Biochemist: What surface does this nanobody cover on its target, a bacterial YdhG-like domain-containing protein?

The target is: MKESAYKEVQVFIEKLGNTDSVKHQIIEASRRLVFENYPNAAERMMYGGILFSLEEDFGGVFAYKNHVSFEFSIGYQFNDPEKLLEGNGKYRRHVKIRCLDEVKTKKLDFFVKQAQMDDQ

The starting binder is: EVKLVESGGGLVQPGGSLRLSCAASGFTYPFDLDGWYRQTPGKQRDLVADIFSGGRTIYGDSVKGRFTISRDNTKNTVYLQMNSLKPEDTAVYYCAREVRIGPGDEKYWGQGTQVTVSS

Folding the sequences together gives this model.
């Protein structure tokens, strides 16, 4: 039984699918990458987007007016040789994704794989 | 209205211990990050320790192994246990909370508490 914990997420995804097909595709592709890498991850609505967690929150995906952002709670320590991560925050970094192709060209999977780096 | 109140500062000898507390009240949004910072005259505030809402912690290099940040969610209070204190730990210590509001962040500060380690 796996229903009520994701209900608000599912409502958000369905609403987005009716209002913005491009952002919907980007968010669904982002969710697939997260769960392919972390099958036991949880998700919930927070801050107007989808927040992902294992033992701790590690990232989230947010639909903004002109793009989708995938944010990483500890992105400051990621390997980023092409300097694709953006953000001025102490720890958080993000990638801005404007079309489905950018999920690949901005290397979202490369960064998602780093979300559970050893940081103890 | 939001409020962060520090306590527990004071004068201590080198090698001693102190425990700082920061009580948070009035916040209507979930917090993202709580932390302790310190400042000496003429310098910027330096990170001492951060604790994420999920419990992950990060420490400044000069305090690793000596200081421990923790949180009691039932009291909405963040603690800093400071052990093996050194004269260079002398500073005003500030509690901070970051709250995510929509696309932006809001950072709130306490008034600060003085810690003095006499040499």
């Amino acid at each position: 039984m796996k229903e009520s914990a994701y209900k608000e997420v599912q409502v958000f995804i369905e609403k987005l699918g009716n209002t913005d097909s491009v952002k919907h595709q980007i968010i669904e592709a982002s969710r697939r990458l997260v769960f392919e890498n972390y099958p036991n991850a949880a998700e919930r609505m927070m801050y107007g987007g989808i927040l992902f967690s294992l033992e701790e929150d590690f990232g989230g995906v947010f639909a903004y007016k002109n793009h989708v952002s995938f944010e990483f709670s500890i992105g400051y320590q990621f390997n980023d040789p092409e300097k694709l991560l953006e953000g001025n925050g102490k720890y958080r970094r993000h990638v801005k994704i404007r079309c489905l192709d950018e999920v690949k060209t901005k290397k979202l999977d490369f960064f998602v794989k780093q979300a559970q780096m050893d940081d103890q | 209205e939001v409020k962060l109140v520090e306590s527990g500062g004071g004068l201590v000898q080198p090698g001693g211990s102190l425990r700082l507390s920061c009580a948070a009240s009035g916040f209507t949004y979930p917090f993202d990050l709580d932390g302790w910072y310190r400042q000496t005259p003429g310098k910027q505030r330096d990170l001492v320790a951060d604790i994420f809402s999920g419990g992950r912690t990060i420490y400044g290099d000069s305090v690793k192994g000596r200081f421990t940040i923790s949180r009691d969610n039932t009291k909405n209070t963040v603690y800093l246990q400071m052990n093996s204190l050194k004269p260079e730990d002398t500073a005003v210590y500030y509690c901070a909370r970051e709250v995510r509001i929509g696309p932006g962040d809001e950072k709130y500060w306490g008034q600060g508490t003085q810690v003095t380690v006499s040499s």

Structural biologist: It covers a loop bearing target K90, Y91 and R92, plus nearby strands and loops, numbering each chain sequentially. Every structure and effect on binding here comes from computation, not experiment.

Biochemist: Trial 1 makes G54A and I58H in the binder's CDR2. What is your best estimate: does that strengthen, weaken or preserve binding?

Structural biologist: Weakens, by this estimate. Binder I58 rests against target Y76 and Y91, while G54 only grazes target E55 and E56. The variant cannot be placed reliably. A polar histidine may suit those tyrosines less well, but either mutation could be responsible. The start remains our working design.

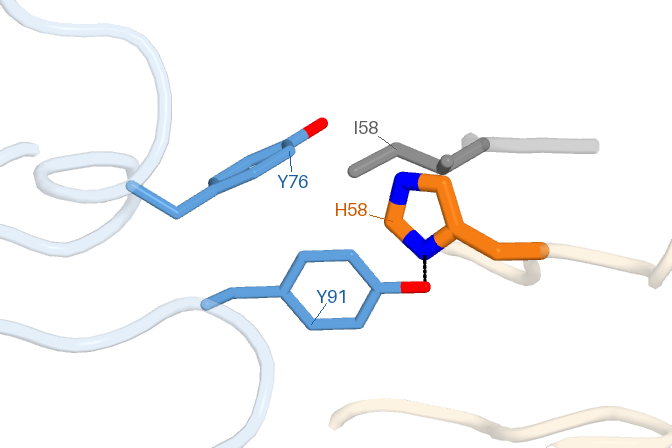
I58H beside target Y76 and Y91, with the old side chain gray, the new one orange and target residues blue. The close-ups each come from a single predicted structure, whose polar contacts are dashed; only those that persist from model to model count as bonds in the text.

Biochemist: Is trial 2, F31V in CDR1, worse at binding than the working design?

Structural biologist: No, it is predicted to be equivalent. Binder F31 has no lasting contact with the target, so shrinking it may cost little, although the variant's pose is uncertain. We keep F31.

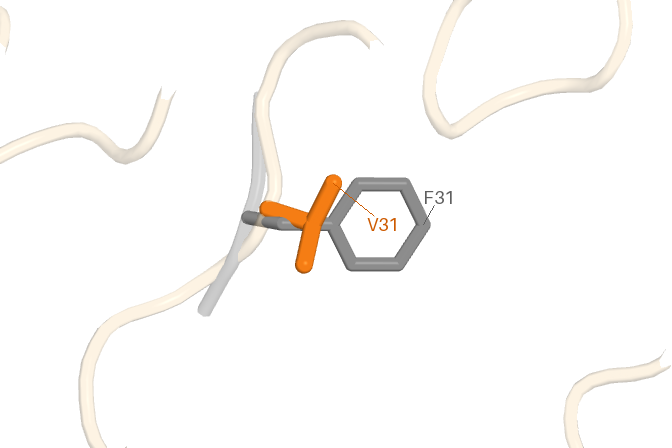
F31V, with no target residue near enough to draw.

Biochemist: After F31Y in trial 3, how well does it bind?

Structural biologist: Probably about as well as before, by the prediction. Tyrosine adds a hydroxyl to a ring with no regular partner, and no dependable pose shows it finding one. F31 stays.

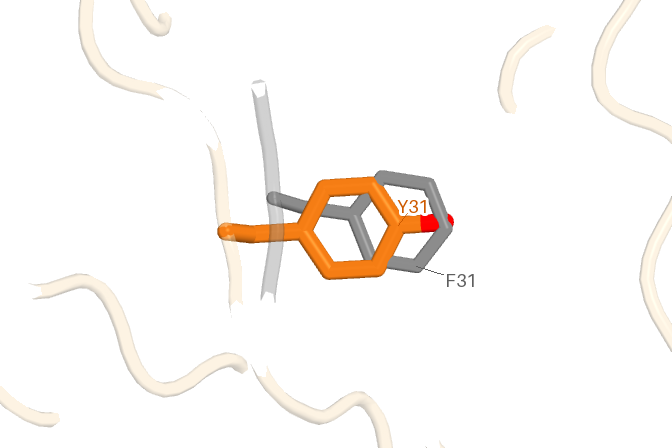
F31Y, with no target residue within drawing range.

Biochemist: Does F52Y in CDR2, trial 4, strengthen the binder's hold?

Structural biologist: No, predicted binding gets weaker, so we leave it out. Binder F52 lies against target I74 and Y91. Burying a hydroxyl there without a partner could be costly, but that is inference, as the new pose is unresolved.

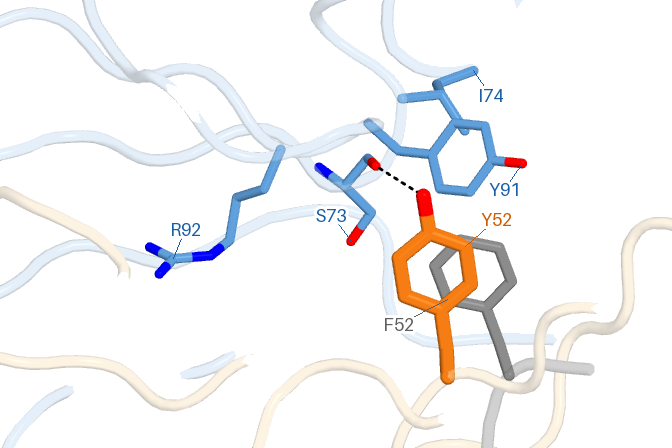
F52Y with target S73, I74, Y91 and R92.

Biochemist: What is your estimate for F52R in trial 5?

Structural biologist: It preserves binding, by this estimate. The binder takes a different pose, where R52 has no consistent contact to replace the packing on target I74 and Y91. The contacts don't explain the tie, and the working design is unchanged.

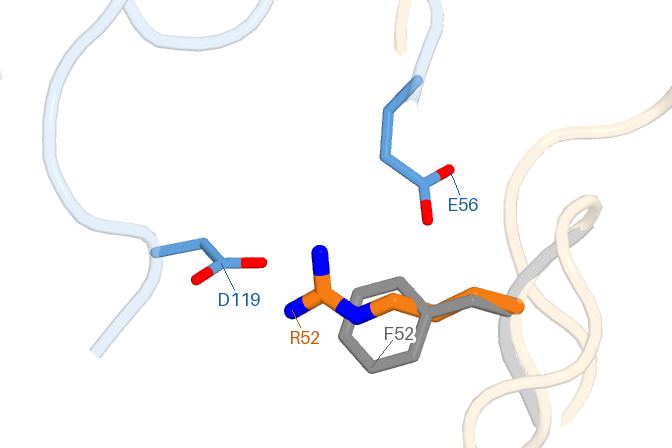
F52R near target E56 and D119, with the old binder laid onto the new pose.

Biochemist: Is the I58L variant, trial 6, a worse binder?

Structural biologist: Yes, it is predicted to be worse, and I58 stays. Leucine is similarly hydrophobic but branches farther from the backbone. That suggests shape matters against target Y76 and Y91, though I have no trustworthy pose to confirm it.

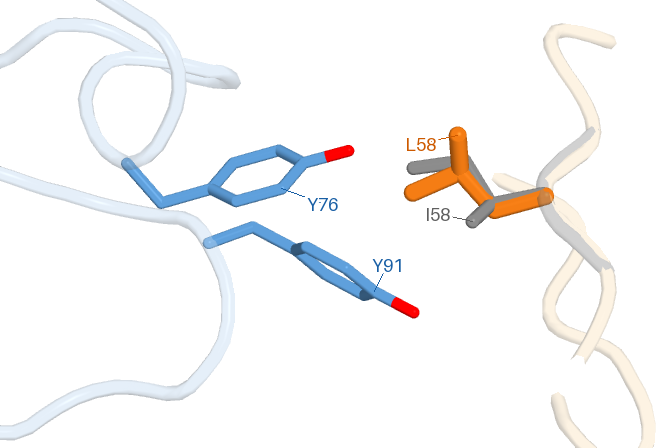
I58L by target Y76 and Y91, with the variant laid onto the earlier pose.

Biochemist: Trial 7 combines G54H and R56S in CDR2. How well does that bind?

Structural biologist: Probably less well, going by the calculation, so neither is kept. Binder R56 forms salt bridges with target E56 and D119 and leans on I74. Serine lacks that charge and reach, while histidine adds bulk at glycine's position. With the pose unsettled, I cannot separate their effects.

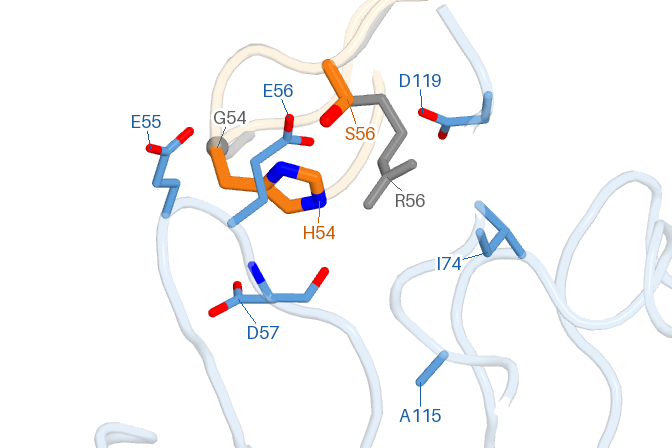
R56S and G54H overlaid on the earlier pose, near target E55, E56, D57, I74 and D119.

Biochemist: Do D32N in CDR1 and R56D, trial 8, strengthen the hold?

Structural biologist: No, computed binding weakens, and both are dropped. Binder D32 pairs with target R92, and asparagine removes its charge. R56D puts an acid where arginine meets target E56 and D119. Either could hurt, but the new contacts are unclear.

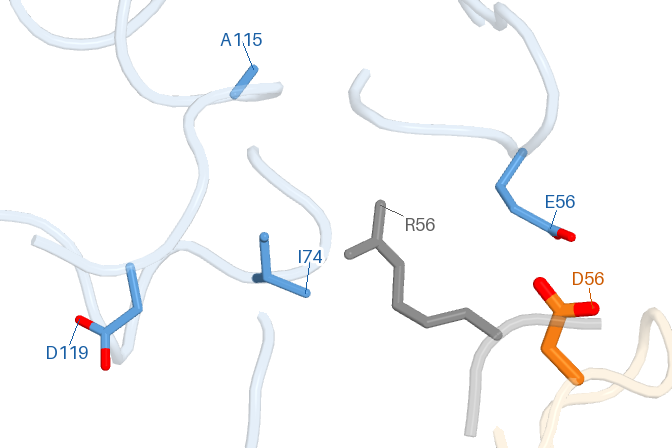
R56D with target E56, I74, A115 and D119.

Biochemist: Would you expect F31I, trial 9, to strengthen, weaken or preserve binding?

Structural biologist: I expect it to preserve binding, again without a firm pose. Valine, tyrosine and isoleucine all come out about level, which fits a side chain contributing little to the interface. F31 remains.

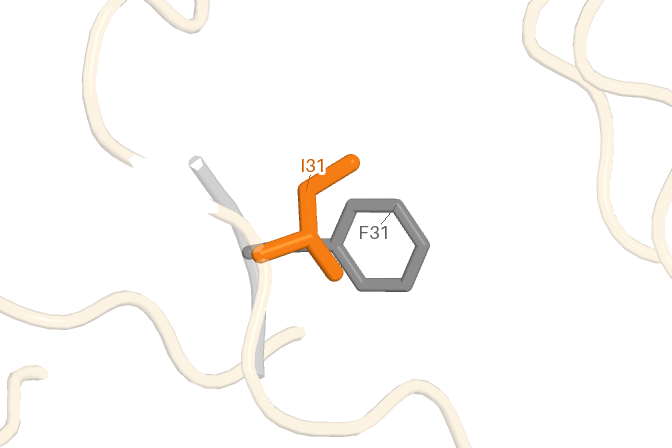
F31I overlaid on the earlier pose, with no target residue close enough to show.

Biochemist: Is trial 10, F31P with L33A in CDR1, worse than the working design?

Structural biologist: Yes, in the prediction, so we take neither. Binder L33 touches target Y91, and alanine would offer that ring less surface. F31 has no steady contact to lose, but proline could distort the loop. No reliable structure distinguishes these explanations.

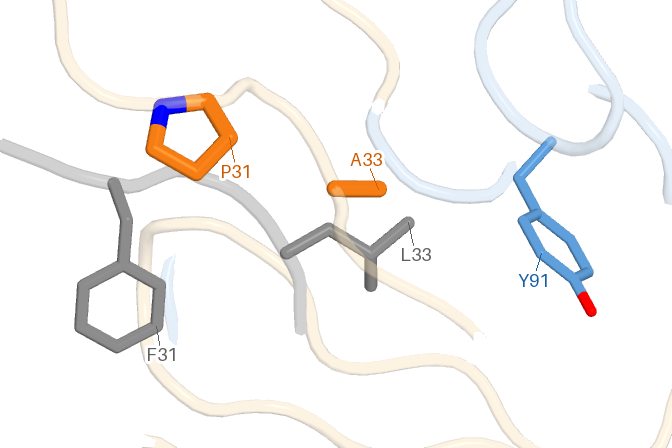
L33A and F31P with target Y91.

Biochemist: How well does it bind after trial 11, I58Y plus D105G in CDR3?

Structural biologist: Probably less well, as modelled, and neither carries forward. Tyrosine may crowd target Y76 and Y91, while glycine cannot make binder D105's salt bridge to target R92. The variant's placement is uncertain, and neither mutation can be singled out.

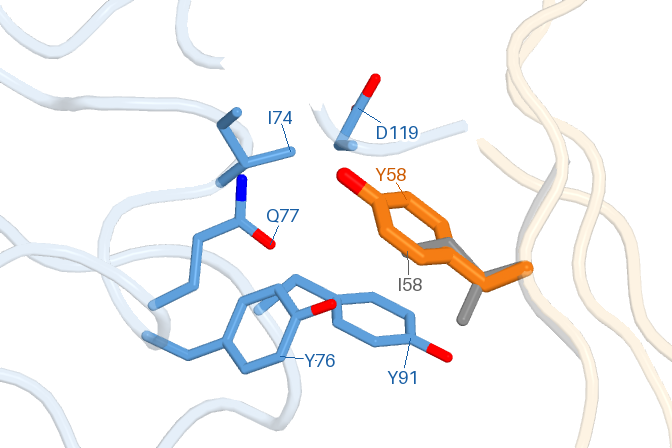
I58Y overlaid on the earlier pose, among target I74, Y76, Q77, Y91 and D119.

Biochemist: Trial 12 pairs F52Y with G104E in CDR3. Does that strengthen the hold?

Structural biologist: Yes, it strengthens predicted binding, and this becomes the working design. Binder G104 has no stable contact, whereas E104 lies against target N88 and hydrogen-bonds to its backbone, while its own backbone bonds to target R92. Binder Y52 stays on target Y91 and trades I74 packing for a bond to the S73 backbone. The pose shifts, bringing binder P30 onto target Y47 and binder E98 to target G89 and the K90 backbone. Since F52Y alone fares worse, G104E probably drives the gain.

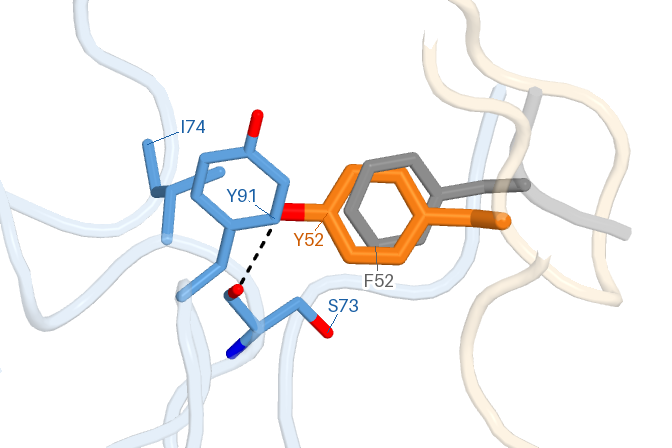
F52Y with target S73, I74 and Y91.

Biochemist: What is your estimate for E104R in trial 13?

Structural biologist: It weakens binding greatly, by this estimate, so E104 stays. No convincing pose emerges to preserve its contacts with target N88 and R92. Target R92 and K96 make this neighbourhood positive, so an arginine is plausibly repelled.

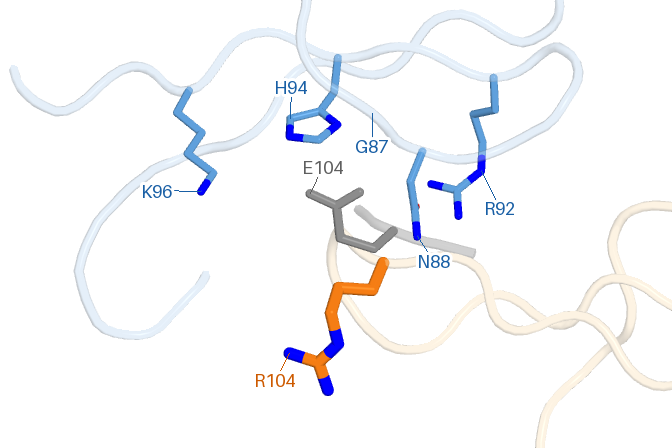
E104R with target G87, N88, R92, H94 and K96.

Biochemist: Is trial 14, P103E in CDR3, worse at binding?

Structural biologist: No, it is predicted to be far better, and it joins the working design. Binder P103 sits against target Y64 and H94, with a backbone hydrogen bond to H94. Glutamate keeps all that and adds a backbone bond to target Y64, hydrogen bonds to H67 and S69, and a salt bridge to K96. A carboxylate seems well matched to these polar strand residues, and replacing proline also frees a backbone NH.

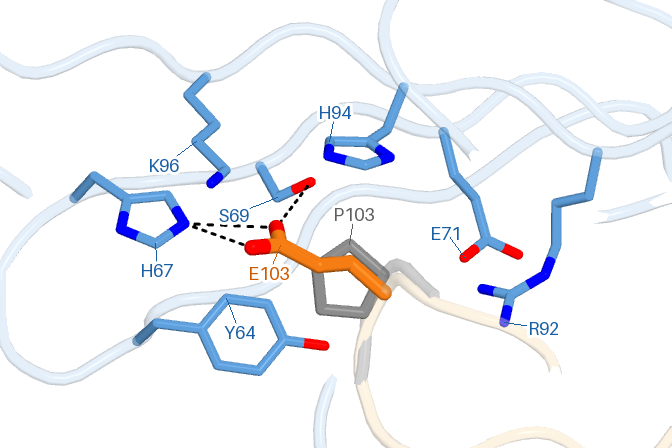
P103E among target Y64, H67, S69, H94 and K96.

Biochemist: After Y52L in trial 15, how well does it bind?

Structural biologist: Probably better than before, by the calculation, so L52 is carried forward. At this stage binder Y52 contacts only target Y91, as does leucine. Elsewhere, binder R56 regains its salt bridge to target E56 and its packing on I74, while binder L33 loses touch with target K90. The smaller side chain may let R56 settle in this pose.

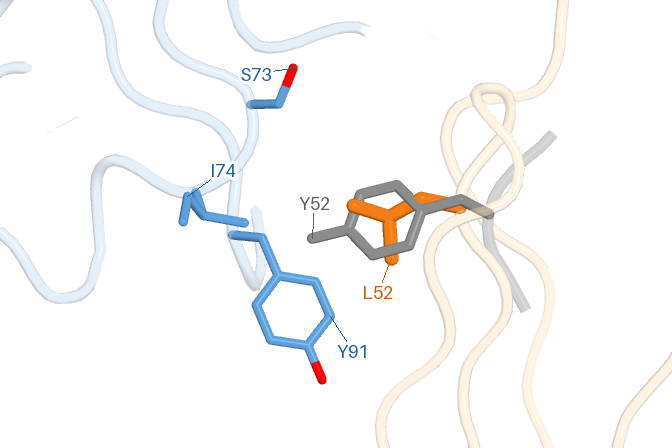
Y52L with target S73, I74 and Y91.

Biochemist: Does G54K, trial 16, strengthen the hold?

Structural biologist: No, modelled binding gets weaker, and G54 stays. The glycine just brushes target E56 and D57. Lysine gains a salt bridge to D57 but also approaches the positive target R44. That repulsion, or losing glycine's backbone freedom, may outweigh the new pair.

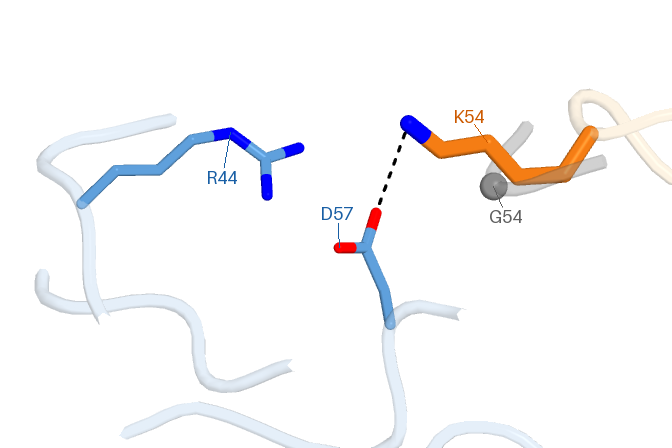
G54K with target R44 and D57.

Biochemist: Does E103G, trial 17, strengthen, weaken or preserve binding?

Structural biologist: Weakens it sharply, by this estimate, so we retain E103. Glycine gives up the contacts with target Y64, H67, S69, H94 and K96, making only a backbone bond to R92. Binder E104 swaps target N88 for K96, binder G102 loses its bond to target R92, and binder D105 gains one to target G89. This reshuffling apparently cannot replace the glutamate.

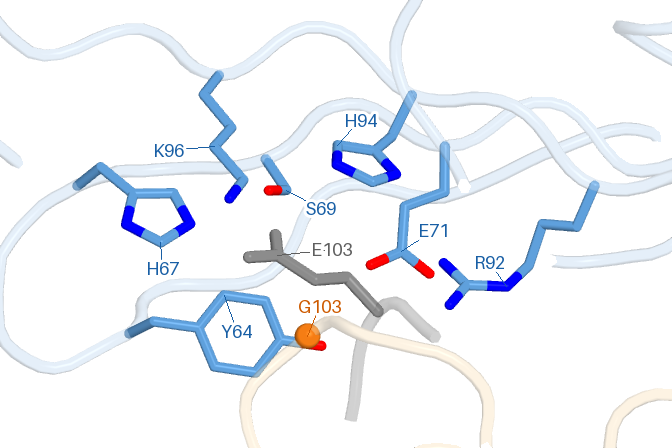
E103G among target Y64, H67, S69, R92, H94 and K96.

Biochemist: Is the D105F variant, trial 18, worse than the working design?

Structural biologist: Yes, it is predicted to be worse, and D105 stays. Phenylalanine keeps the contacts with target N88 and G89, but merely rests against R92 where aspartate forms a salt bridge. Binder R100 and G102 also lose contacts with R92. Despite some gains elsewhere, that arginine seems to prefer an opposite charge here.

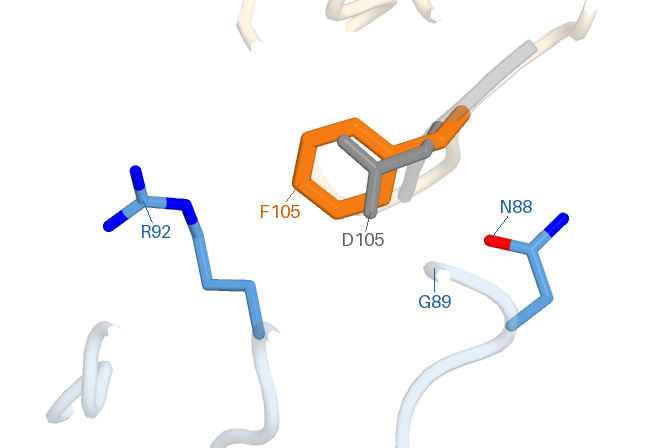
D105F with target N88, G89 and R92.

Biochemist: Which variant ranks best overall?

Structural biologist: The one from trial 15, carrying F52L, P103E and G104E relative to the start. It is predicted to bind far better, with a confidently modelled interface.

Its sequence is: EVKLVESGGGLVQPGGSLRLSCAASGFTYPFDLDGWYRQTPGKQRDLVADILSGGRTIYGDSVKGRFTISRDNTKNTVYLQMNSLKPEDTAVYYCAREVRIGEEDEKYWGQGTQVTVSS

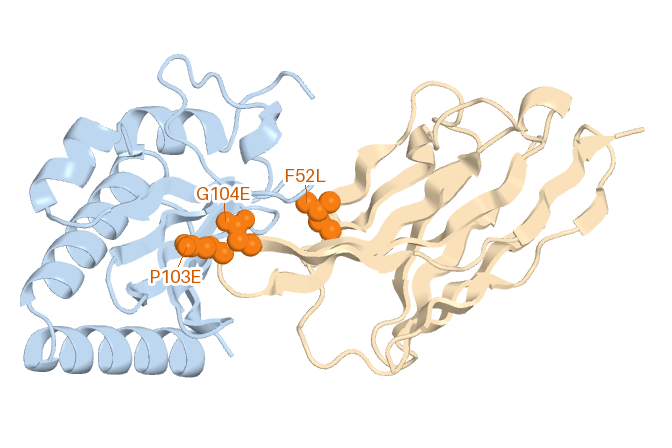
The final complex, with the target pale blue, the binder pale orange and side chains that differ from the start as orange spheres.

Biochemist: So what does this target want from a binder?

Structural biologist: The predictions favor an acidic stretch in CDR3: E103 reaching target H67, S69 and K96, E104 against target N88, and D105 paired with target R92. Around target Y91 they favor aliphatic side chains, leucine at binder position 52 and isoleucine at 58, with L33 alongside. Binder D32, D50, R56 and R100 supply salt bridges to target R92, K90, E56 and E71, respectively, though no trial isolates their worth.

Binder position 31 tolerates several hydrophobic or aromatic residues, while nothing tried at 54 improves on glycine. The predictions argue against glycine at 103, arginine at 104, phenylalanine at 105 and lysine at 54, and even against the seemingly conservative leucine at 58.